The target is the association domain of a eukaryotic calcium/calmodulin-dependent protein kinase II-type protein. Its site combines helices bearing acidic and aromatic side chains with a neighbouring sheet and loops.

Target sequence: MSPNNVETELIELNQKLLNGIAAGNYELYESLIDASITCFEPEAVGHLVEGHEFHKYYFDLPTSSNPVNTTMVRPHVRLLGEDAAVVCYARLTQTLDEDGAPTTAFCEETRVWQKVAGLWKNVHVHRSVN

The starting binder is a nanobody: QVQLVESGGGLVQAGGSLRLSCAASGRTSGILTMAWFRQAPGKEREFVAAVLLRVLTVYADSVKGRFTISRDNAKNTVFLQMNSLKPEDTAVYYCAAIKTIYPGGGPGADYYWGQGTQVTVSS

Predicted structure:
């Protein structure tokens, strides 16, 4: 597969992951992550968290039926040989708050993807907010 | 939206103990992390301890082994048991709650802060 095809595939997988997260689809999320994923996220208050258990609690929260739109702004893919890549972007999320008012949220994400048994898996995420 | 009320601060002699509590009320759905921070006069606010993701406890190195954090998830209440207190633990202790914007983890997180409770450790 050419580098452009791999980069396109990774952008599509990353968008699929973000859409699955927004929809509360844990089965899809789990299928795209490595079981021992490492995470820096704002909710972890600067601590590195390991394992899918961290994100399961996000999906166990009561869900809203409010529509969610997730955009990767200017995504960049850096291939690290044939079996790994870094995907970087600003993540823009548009939805409604608890009062039904429109909200827009912004963060930066760096995700490391690795081929695991022939399948791309997200193995690390760093999410920061300003 | 979310209101945090701390209690349990006060004056104590070095080597003593205090137990802080913080109750969250209001729109508490989506609170994943509850934490304690502290700020001494003229210093930056610093992390003390947290219950991450409703289950994982983490501590600043300076308090490890002396402080114990716990959380009642049903009541959205977090506790900080502070033992073997030292004068350098003197600070205003702030409760924090970190709420996700939407299920499955959003790009941002809303931080909510209490008004703080004073802890003073005399030598």
């Amino acid at each position: 597969m050419s580098p452009n095809n791999v980069e396109t595939e990774l952008i599509e997988l990353n968008q699929k992951l973000l859409n699955g997260i927004a929809a509360g689809n844990y089965e899809l999320y789990e299928s795209l992550i490595d079981a021992s994923i490492t995470c820096f996220e704002p909710e972890a208050v600067g601590h590195l968290v390991e394992g899918h258990e961290f994100h399961k609690y996000y999906f166990d929260l009561p869900t809203s039926s409010n529509p969610v739109n997730t955009t990767m702004v200017r995504p960049h893919v850096r291939l690290l040989g044939e079996d790994a890549a870094v995907v970087c972007y600003a993540r823009l999320t548009q939805t409604l708050d608890e009062d039904g008012a429109p909200t827009t949220a912004f963060c930066e994400e760096t995700r490391v993807w690795q081929k695991v048994a022939g399948l791309w898996k997200n193995v690390h995420v760093h999410r920061s907010v300003n | 939206q979310v209101q945090l009320v701390e209690s349990g601060g006060g004056l104590v002699q070095a080597g003593g103990s205090l137990r802080l509590s913080c109750a969250a009320s209001g729109r508490t759905s989506g609170i994943l992390t509850m934490a304690w921070f502290r700020q001494a006069p003229g210093k930056e606010r610093e992390f003390v301890a947290a219950v991450l993701l409703r289950v994982l406890t983490v501590y600043a190195d300076s308090v490890k082994g002396r402080f114990t954090i716990s959380r009642d998830n049903a009541k959205n209440t977090v506790f900080l048991q502070m033992n073997s207190l030292k004068p350098e633990d003197t600070a205003v202790y702030y409760c924090a709650a970190i709420k996700t914007i939407y299920p499955g983890g959003g790009p941002g997180a809303d931080y909510y802060w209490g008004q703080g409770t004073q802890v003073t450790v005399s030598s």

Numbering is sequential along each chain. All structures and binding effects here are computed, and none has been checked by experiment. Each candidate is made from, and compared with, the baseline: the best design so far.

What does p.Gly104Phe do in CDR3? Predicted affinity is essentially unchanged, so the baseline stays. Glycine only grazes target Ile21, Tyr58 and Phe59, whereas phenylalanine rests against them and reaches Gly24 and Thr63. Extra contact alone brings no evident benefit.

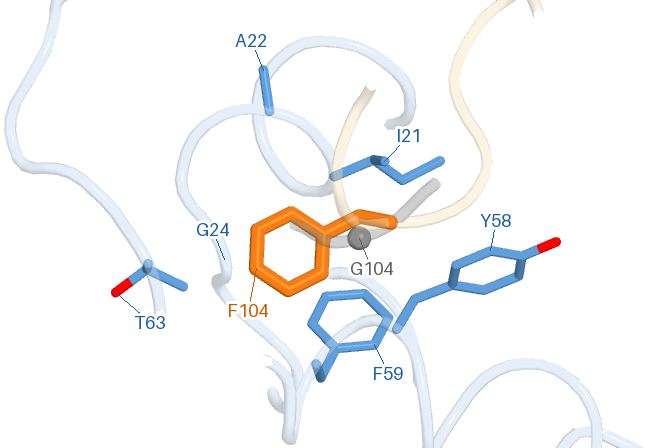
The p.Gly104Phe edit near target Ile21, Tyr58 and Phe59, with the old side chain gray, the new orange and target residues blue. The close-ups each come from a single predicted structure, whose polar contacts are dashed; the text goes by what most predictions agree on, which may be fewer bonds.

How does p.Leu53Tyr fare in CDR2? The modelled interaction gets much stronger, making this the baseline. Leucine contacts target Phe54; tyrosine keeps that contact, adds Glu43 and Val49, and hydrogen-bonds to Glu41. A ring tipped with a hydroxyl plausibly suits this partly hydrophobic, partly acidic patch.

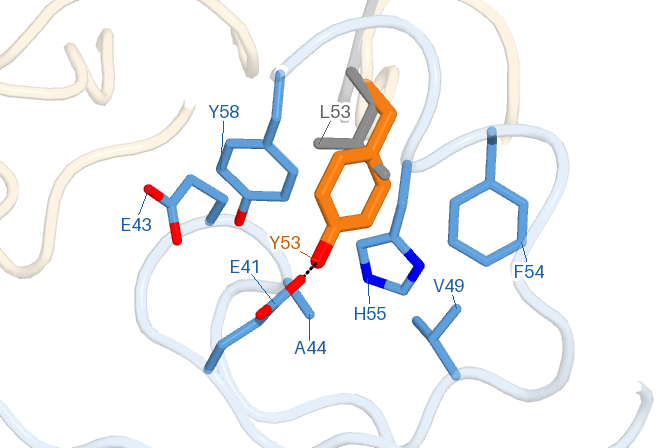
The p.Leu53Tyr edit among target Glu41, Glu43, Val49 and Phe54.

What follows from p.Leu32Ala, p.Tyr53Val, p.Val58Ile and p.Gly104Asp, spanning the CDRs? Predicted affinity decreases, and the edits are dropped. Binder Val53 loses the bond to target Glu41, while Ala32 no longer reaches target Glu43. The new aspartate pairs with target Arg91 and Arg111 but approaches the like-charged Glu109. Any of these changes could contribute.

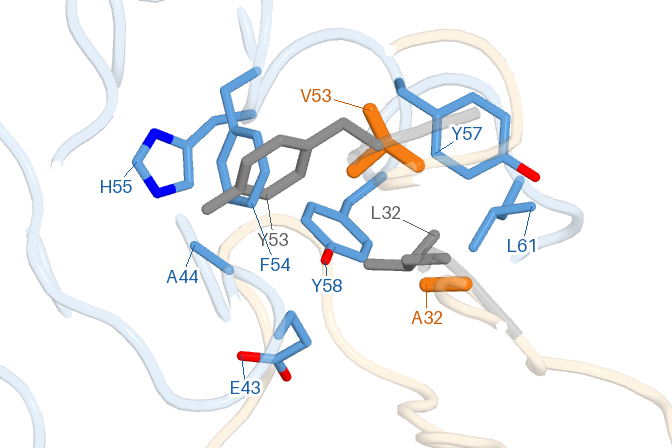
Edits p.Tyr53Val and p.Leu32Ala near target Glu43, Phe54 and Tyr58.

What about p.Gly104Ser with p.Pro107Ala in CDR3? This candidate is predicted to bind more tightly and becomes the baseline. Unlike the glycine, serine contacts target Thr93 and bonds through its backbone to Arg91. Alanine only brushes the target strands where proline packed. Binder Thr100 also gains a hydrogen bond to target Glu43, suggesting that the loop settles differently.

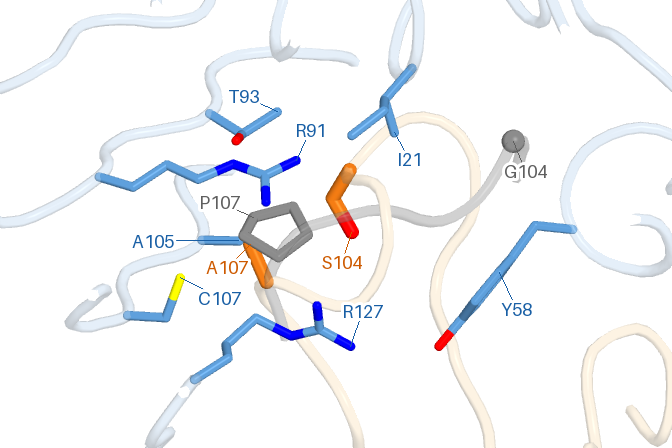
Edits p.Pro107Ala and p.Gly104Ser near target Arg91, Thr93 and Arg127.

How do p.Tyr53Asp in CDR2 and p.Ala109Phe in CDR3 compare? They are expected to hurt greatly and are discarded. No reliable binding arrangement emerges. Aspartate may be repelled by target Glu41 and Glu43, and phenylalanine may crowd target Pro42, where alanine fits.

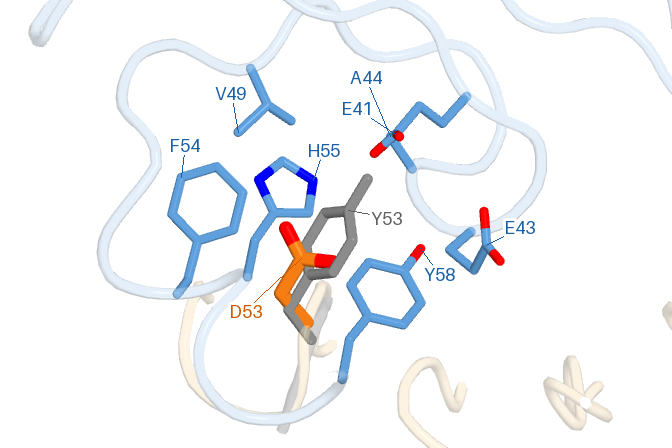
The p.Tyr53Asp edit overlaid on the baseline pose, near target Glu41 and Glu43.

What happens with p.Arg54Glu and p.Leu56Val in CDR2, plus p.Ser104Arg and p.Gly105Tyr in CDR3? The modelled interaction gets weaker, so the baseline holds. The CDR2 replacements give up target Tyr57 and Val49. Binder Arg104 turns to target Gly24 and Thr63, while binder Tyr105 takes over the backbone bond to target Arg91. Lost packing may outweigh the gains.

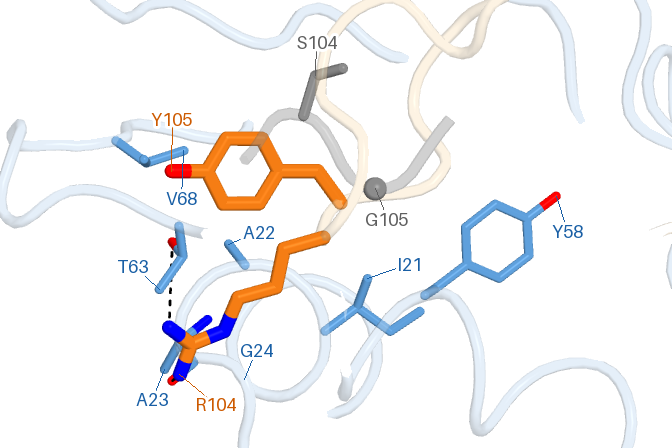
Edits p.Ser104Arg and p.Gly105Tyr near target Gly24 and Thr63, with the old binder overlaid on the new pose.

Do p.Arg54Gly in CDR2 and p.Tyr102Leu in CDR3 matter? Predicted affinity stays about level, and neither is kept. Arginine's packing against target Tyr57 fades and tyrosine's against target Thr63 disappears, so both contacts seem dispensable.

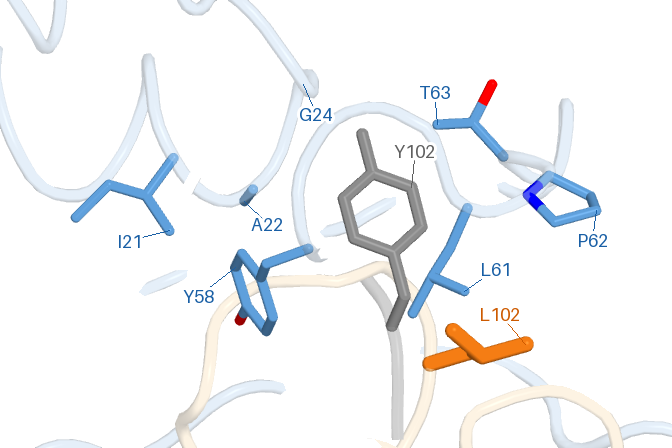
The p.Tyr102Leu edit near target Pro62 and Thr63.

What comes of p.Thr33Asp in CDR1 with p.Pro103Leu in CDR3? Predicted affinity decreases sharply, leaving the baseline in place. The binder cannot be placed with confidence. Threonine hydrogen-bonds to the backbone of target Glu43, so aspartate may introduce repulsion; replacing the proline beside target Val68 may also disturb the loop.

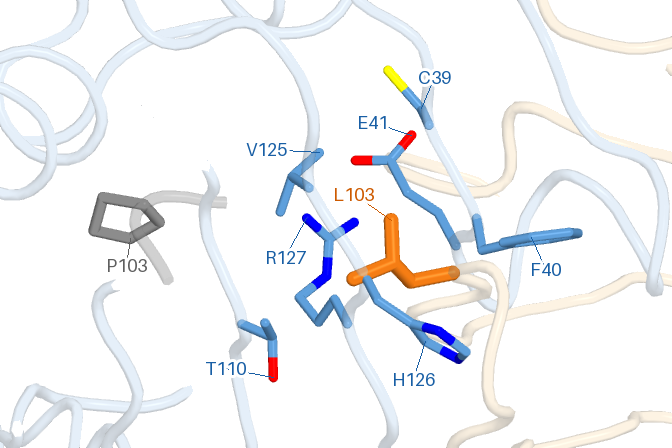
The p.Pro103Leu edit overlaid on the baseline pose, with target Phe40, Glu41 and Arg127.

How about p.Gly30Phe in CDR1 with p.Thr100Ser, p.Gly106Leu and p.Tyr111His in CDR3? The candidate is predicted to bind far more weakly and is set aside. The binder shifts, and the edited positions lose their hydrogen bonds to target Glu43, Arg127 and Pro42. None of the new residues finds a lasting partner.

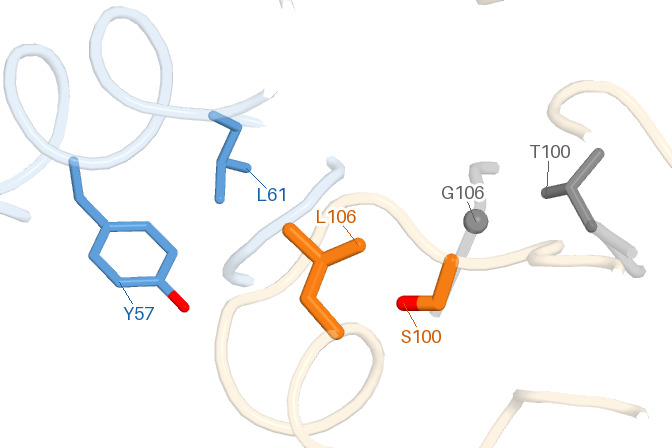
Edits p.Gly106Leu and p.Thr100Ser with target Tyr57 and Leu61, the old binder overlaid on the new pose.

What do p.Arg27His, p.Ser29Tyr, p.Tyr53Leu and p.Ala107Ser do across the CDRs? The modelled interaction gets much weaker, and none is retained. With no trustworthy pose, explanations are tentative: histidine probably forfeits arginine's salt bridges to target Glu98 and Asp99, and leucine lacks the hydroxyl that reaches target Glu41.

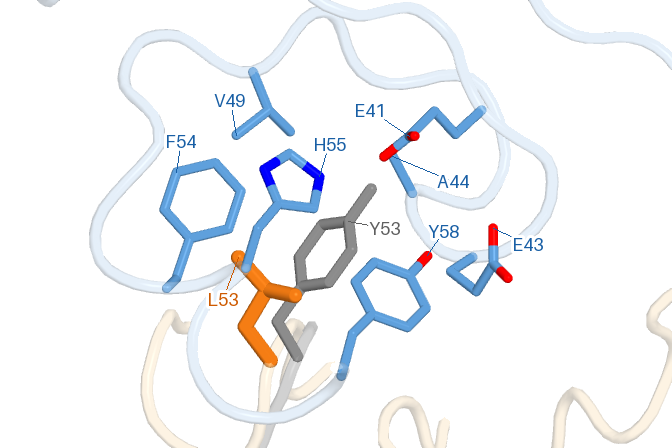
The p.Tyr53Leu edit overlaid on the baseline pose, near target Glu41 and Phe54.

And p.Arg54Gly alone? It is expected to make little difference, and the baseline stands. This CDR2 position again loses most of its contact with target Tyr57, supporting the view that the arginine contributes little.

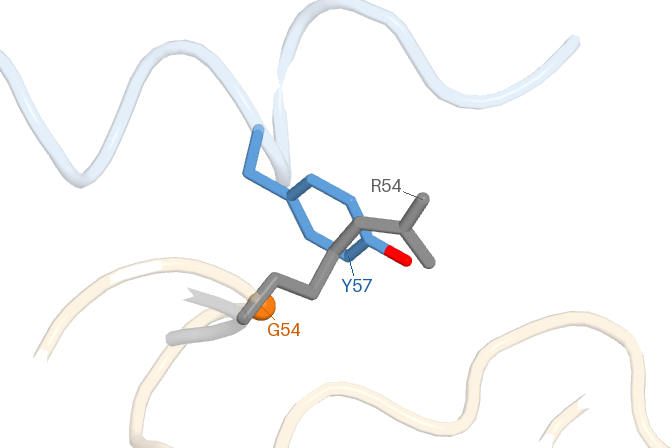
The p.Arg54Gly edit beside target Tyr57.

What is the effect of p.Ala109Pro in CDR3? It is expected to hurt severely and is dropped. Alanine sits against target Pro42, but the variant has no dependable pose. Proline restricts the backbone and removes its amide hydrogen, which may disrupt the loop's shape.

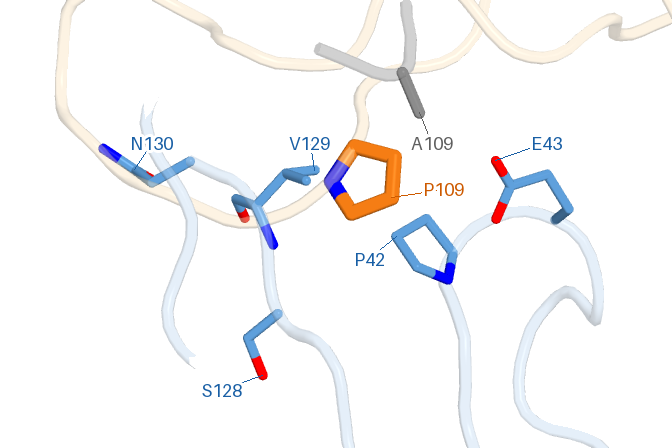
The p.Ala109Pro edit overlaid on the baseline pose, near target Pro42 and Val129.

Where does p.Thr33Asn in CDR1 lead, alongside p.Ile98Leu, p.Ser104Thr and p.Ala107Met in CDR3? Predicted affinity decreases steeply, so the baseline remains. The binding geometry is uncertain. The first two edits may disturb contacts with target Glu43, and methionine may be too bulky beside target Arg91 and Thr93.

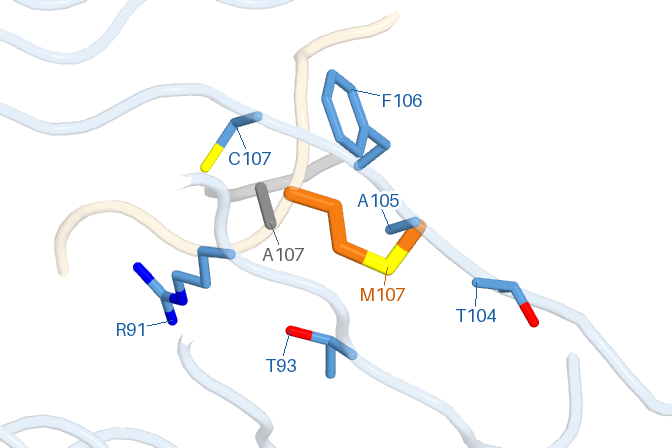
The p.Ala107Met edit overlaid on the baseline pose, near target Arg91 and Thr93.

What results from p.Arg54Gly in CDR2 with p.Pro103Gly, p.Ala109Val and p.Tyr111Phe in CDR3? Predicted affinity increases, and all four enter the baseline. Valine keeps alanine's contact with target Pro42, phenylalanine loses tyrosine's hydrogen bond to that residue, and binder Gly103 merely skims target Val68. Elsewhere, binder framework residues Arg71 and Asn73 engage target Tyr57, and binder Tyr102 reaches target Asp97. An overall adjustment of fit may be responsible, but no single edit can be credited.

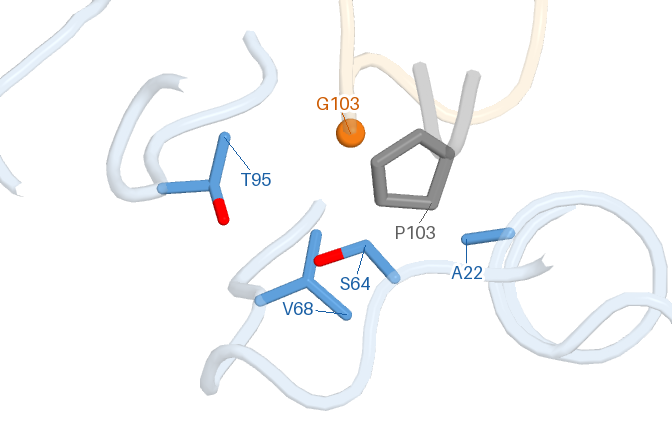
The p.Pro103Gly edit near target Ser64, Val68 and Thr95.

How do p.Ile101Leu and p.Tyr102Leu perform in CDR3? The modelled interaction is about as strong as before, and the baseline stays. Binder position 101 gains contact with target Asp97, while position 102 trades target Ser64, Asp97 and Glu98 for Leu61. These exchanges may cancel out.

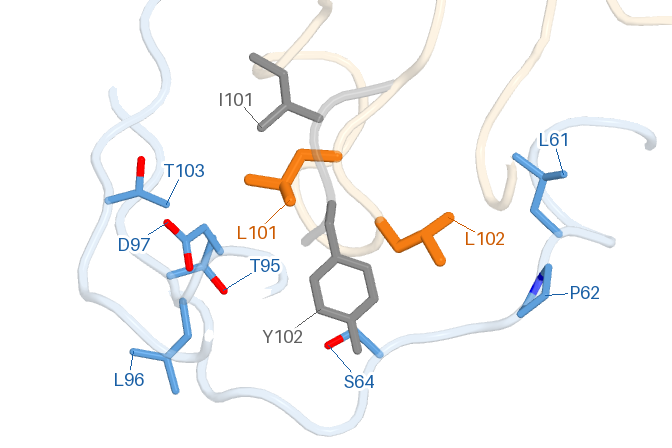
Edits p.Tyr102Leu and p.Ile101Leu near target Leu61, Ser64 and Asp97.

What if p.Tyr53Arg in CDR2 accompanies p.Phe111Tyr in CDR3? The pair is predicted to bind much more weakly and is discarded. Arginine forms salt bridges with target Glu41 and Glu43 but lies near the positive Arg127, and binder Leu32 loses target Tyr57 and Tyr58. Either ring at binder position 111 only grazes target Pro42, so arginine is the likelier cause.

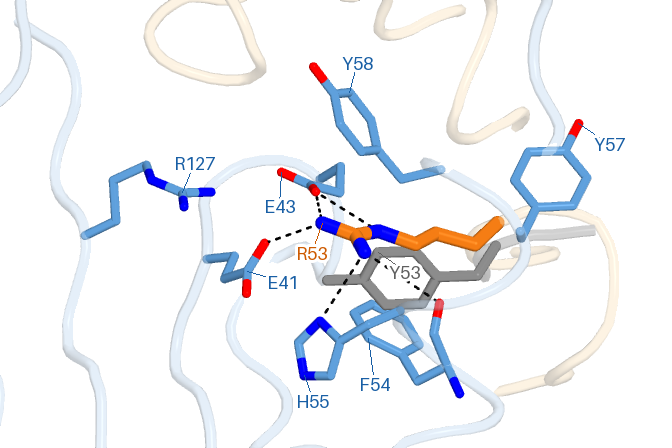
The p.Tyr53Arg edit among target Glu41, Glu43 and Arg127.

Do p.Ile98Val and p.Ile101Leu in CDR3 change anything? Predicted affinity holds roughly steady, and neither is adopted. Valine preserves isoleucine's packing against target Glu43, and binder position 101 has no consistent partner before or after.

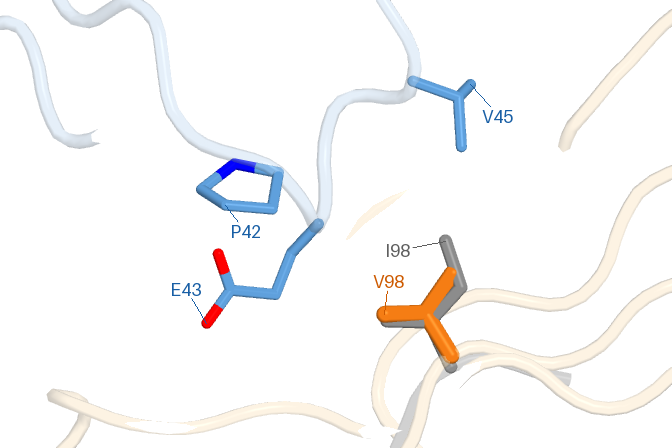
The p.Ile98Val edit near target Pro42, Glu43 and Val45.

What does p.Tyr102Leu do by itself? The expected effect is about neutral, so the baseline is unchanged. Tyrosine lies against target Ser64, Asp97 and Glu98, whereas leucine lightly touches Leu61, Pro62 and Glu98. This CDR3 ring appears optional.

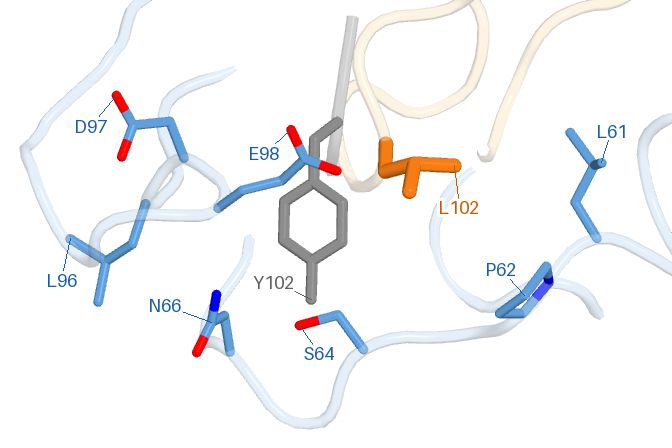
The p.Tyr102Leu edit near target Ser64, Asp97 and Glu98.

The best design overall carries p.Leu53Tyr, p.Arg54Gly, p.Pro103Gly, p.Gly104Ser, p.Pro107Ala, p.Ala109Val and p.Tyr111Phe, and is predicted to bind far more tightly than the start.

Its sequence: QVQLVESGGGLVQAGGSLRLSCAASGRTSGILTMAWFRQAPGKEREFVAAVLYGVLTVYADSVKGRFTISRDNAKNTVFLQMNSLKPEDTAVYYCAAIKTIYGSGGAGVDFYWGQGTQVTVSS

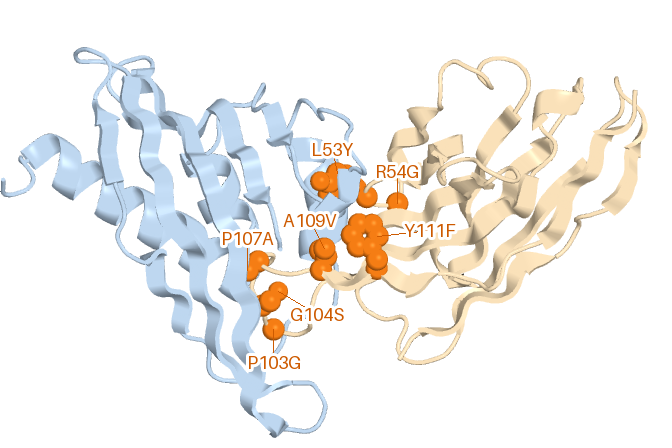
The whole final complex, with the target pale blue, the binder pale orange and side chains that differ from the start as orange spheres.

The predictions most clearly favor tyrosine at binder position 53, hydrogen-bonding to target Glu41 and packing against Glu43, Phe54 and His55. Around it, hydrophobic binder residues Leu32, Phe47, Leu52, Val55, Leu56 and Val58 cover the helical region and its adjoining loop. Binder Thr33 bonds to the backbone of target Glu43, and binder Arg27 pairs with target Glu98 and Asp99, although neither is varied alone.

In CDR3, the models favor small residues at positions 103 to 107, a stretch whose backbone bonds to target Tyr58, Arg91, Thr93 and Arg127, and alanine or valine at 109 against target Pro42. Binder positions 54, 98, 101 and 102 tolerate some substitution. The predictions argue against proline at binder position 109 and, less certainly because the edits come in groups, against charged or aliphatic residues at 53, replacing Thr33, and adding bulk at 103, 106 or 107.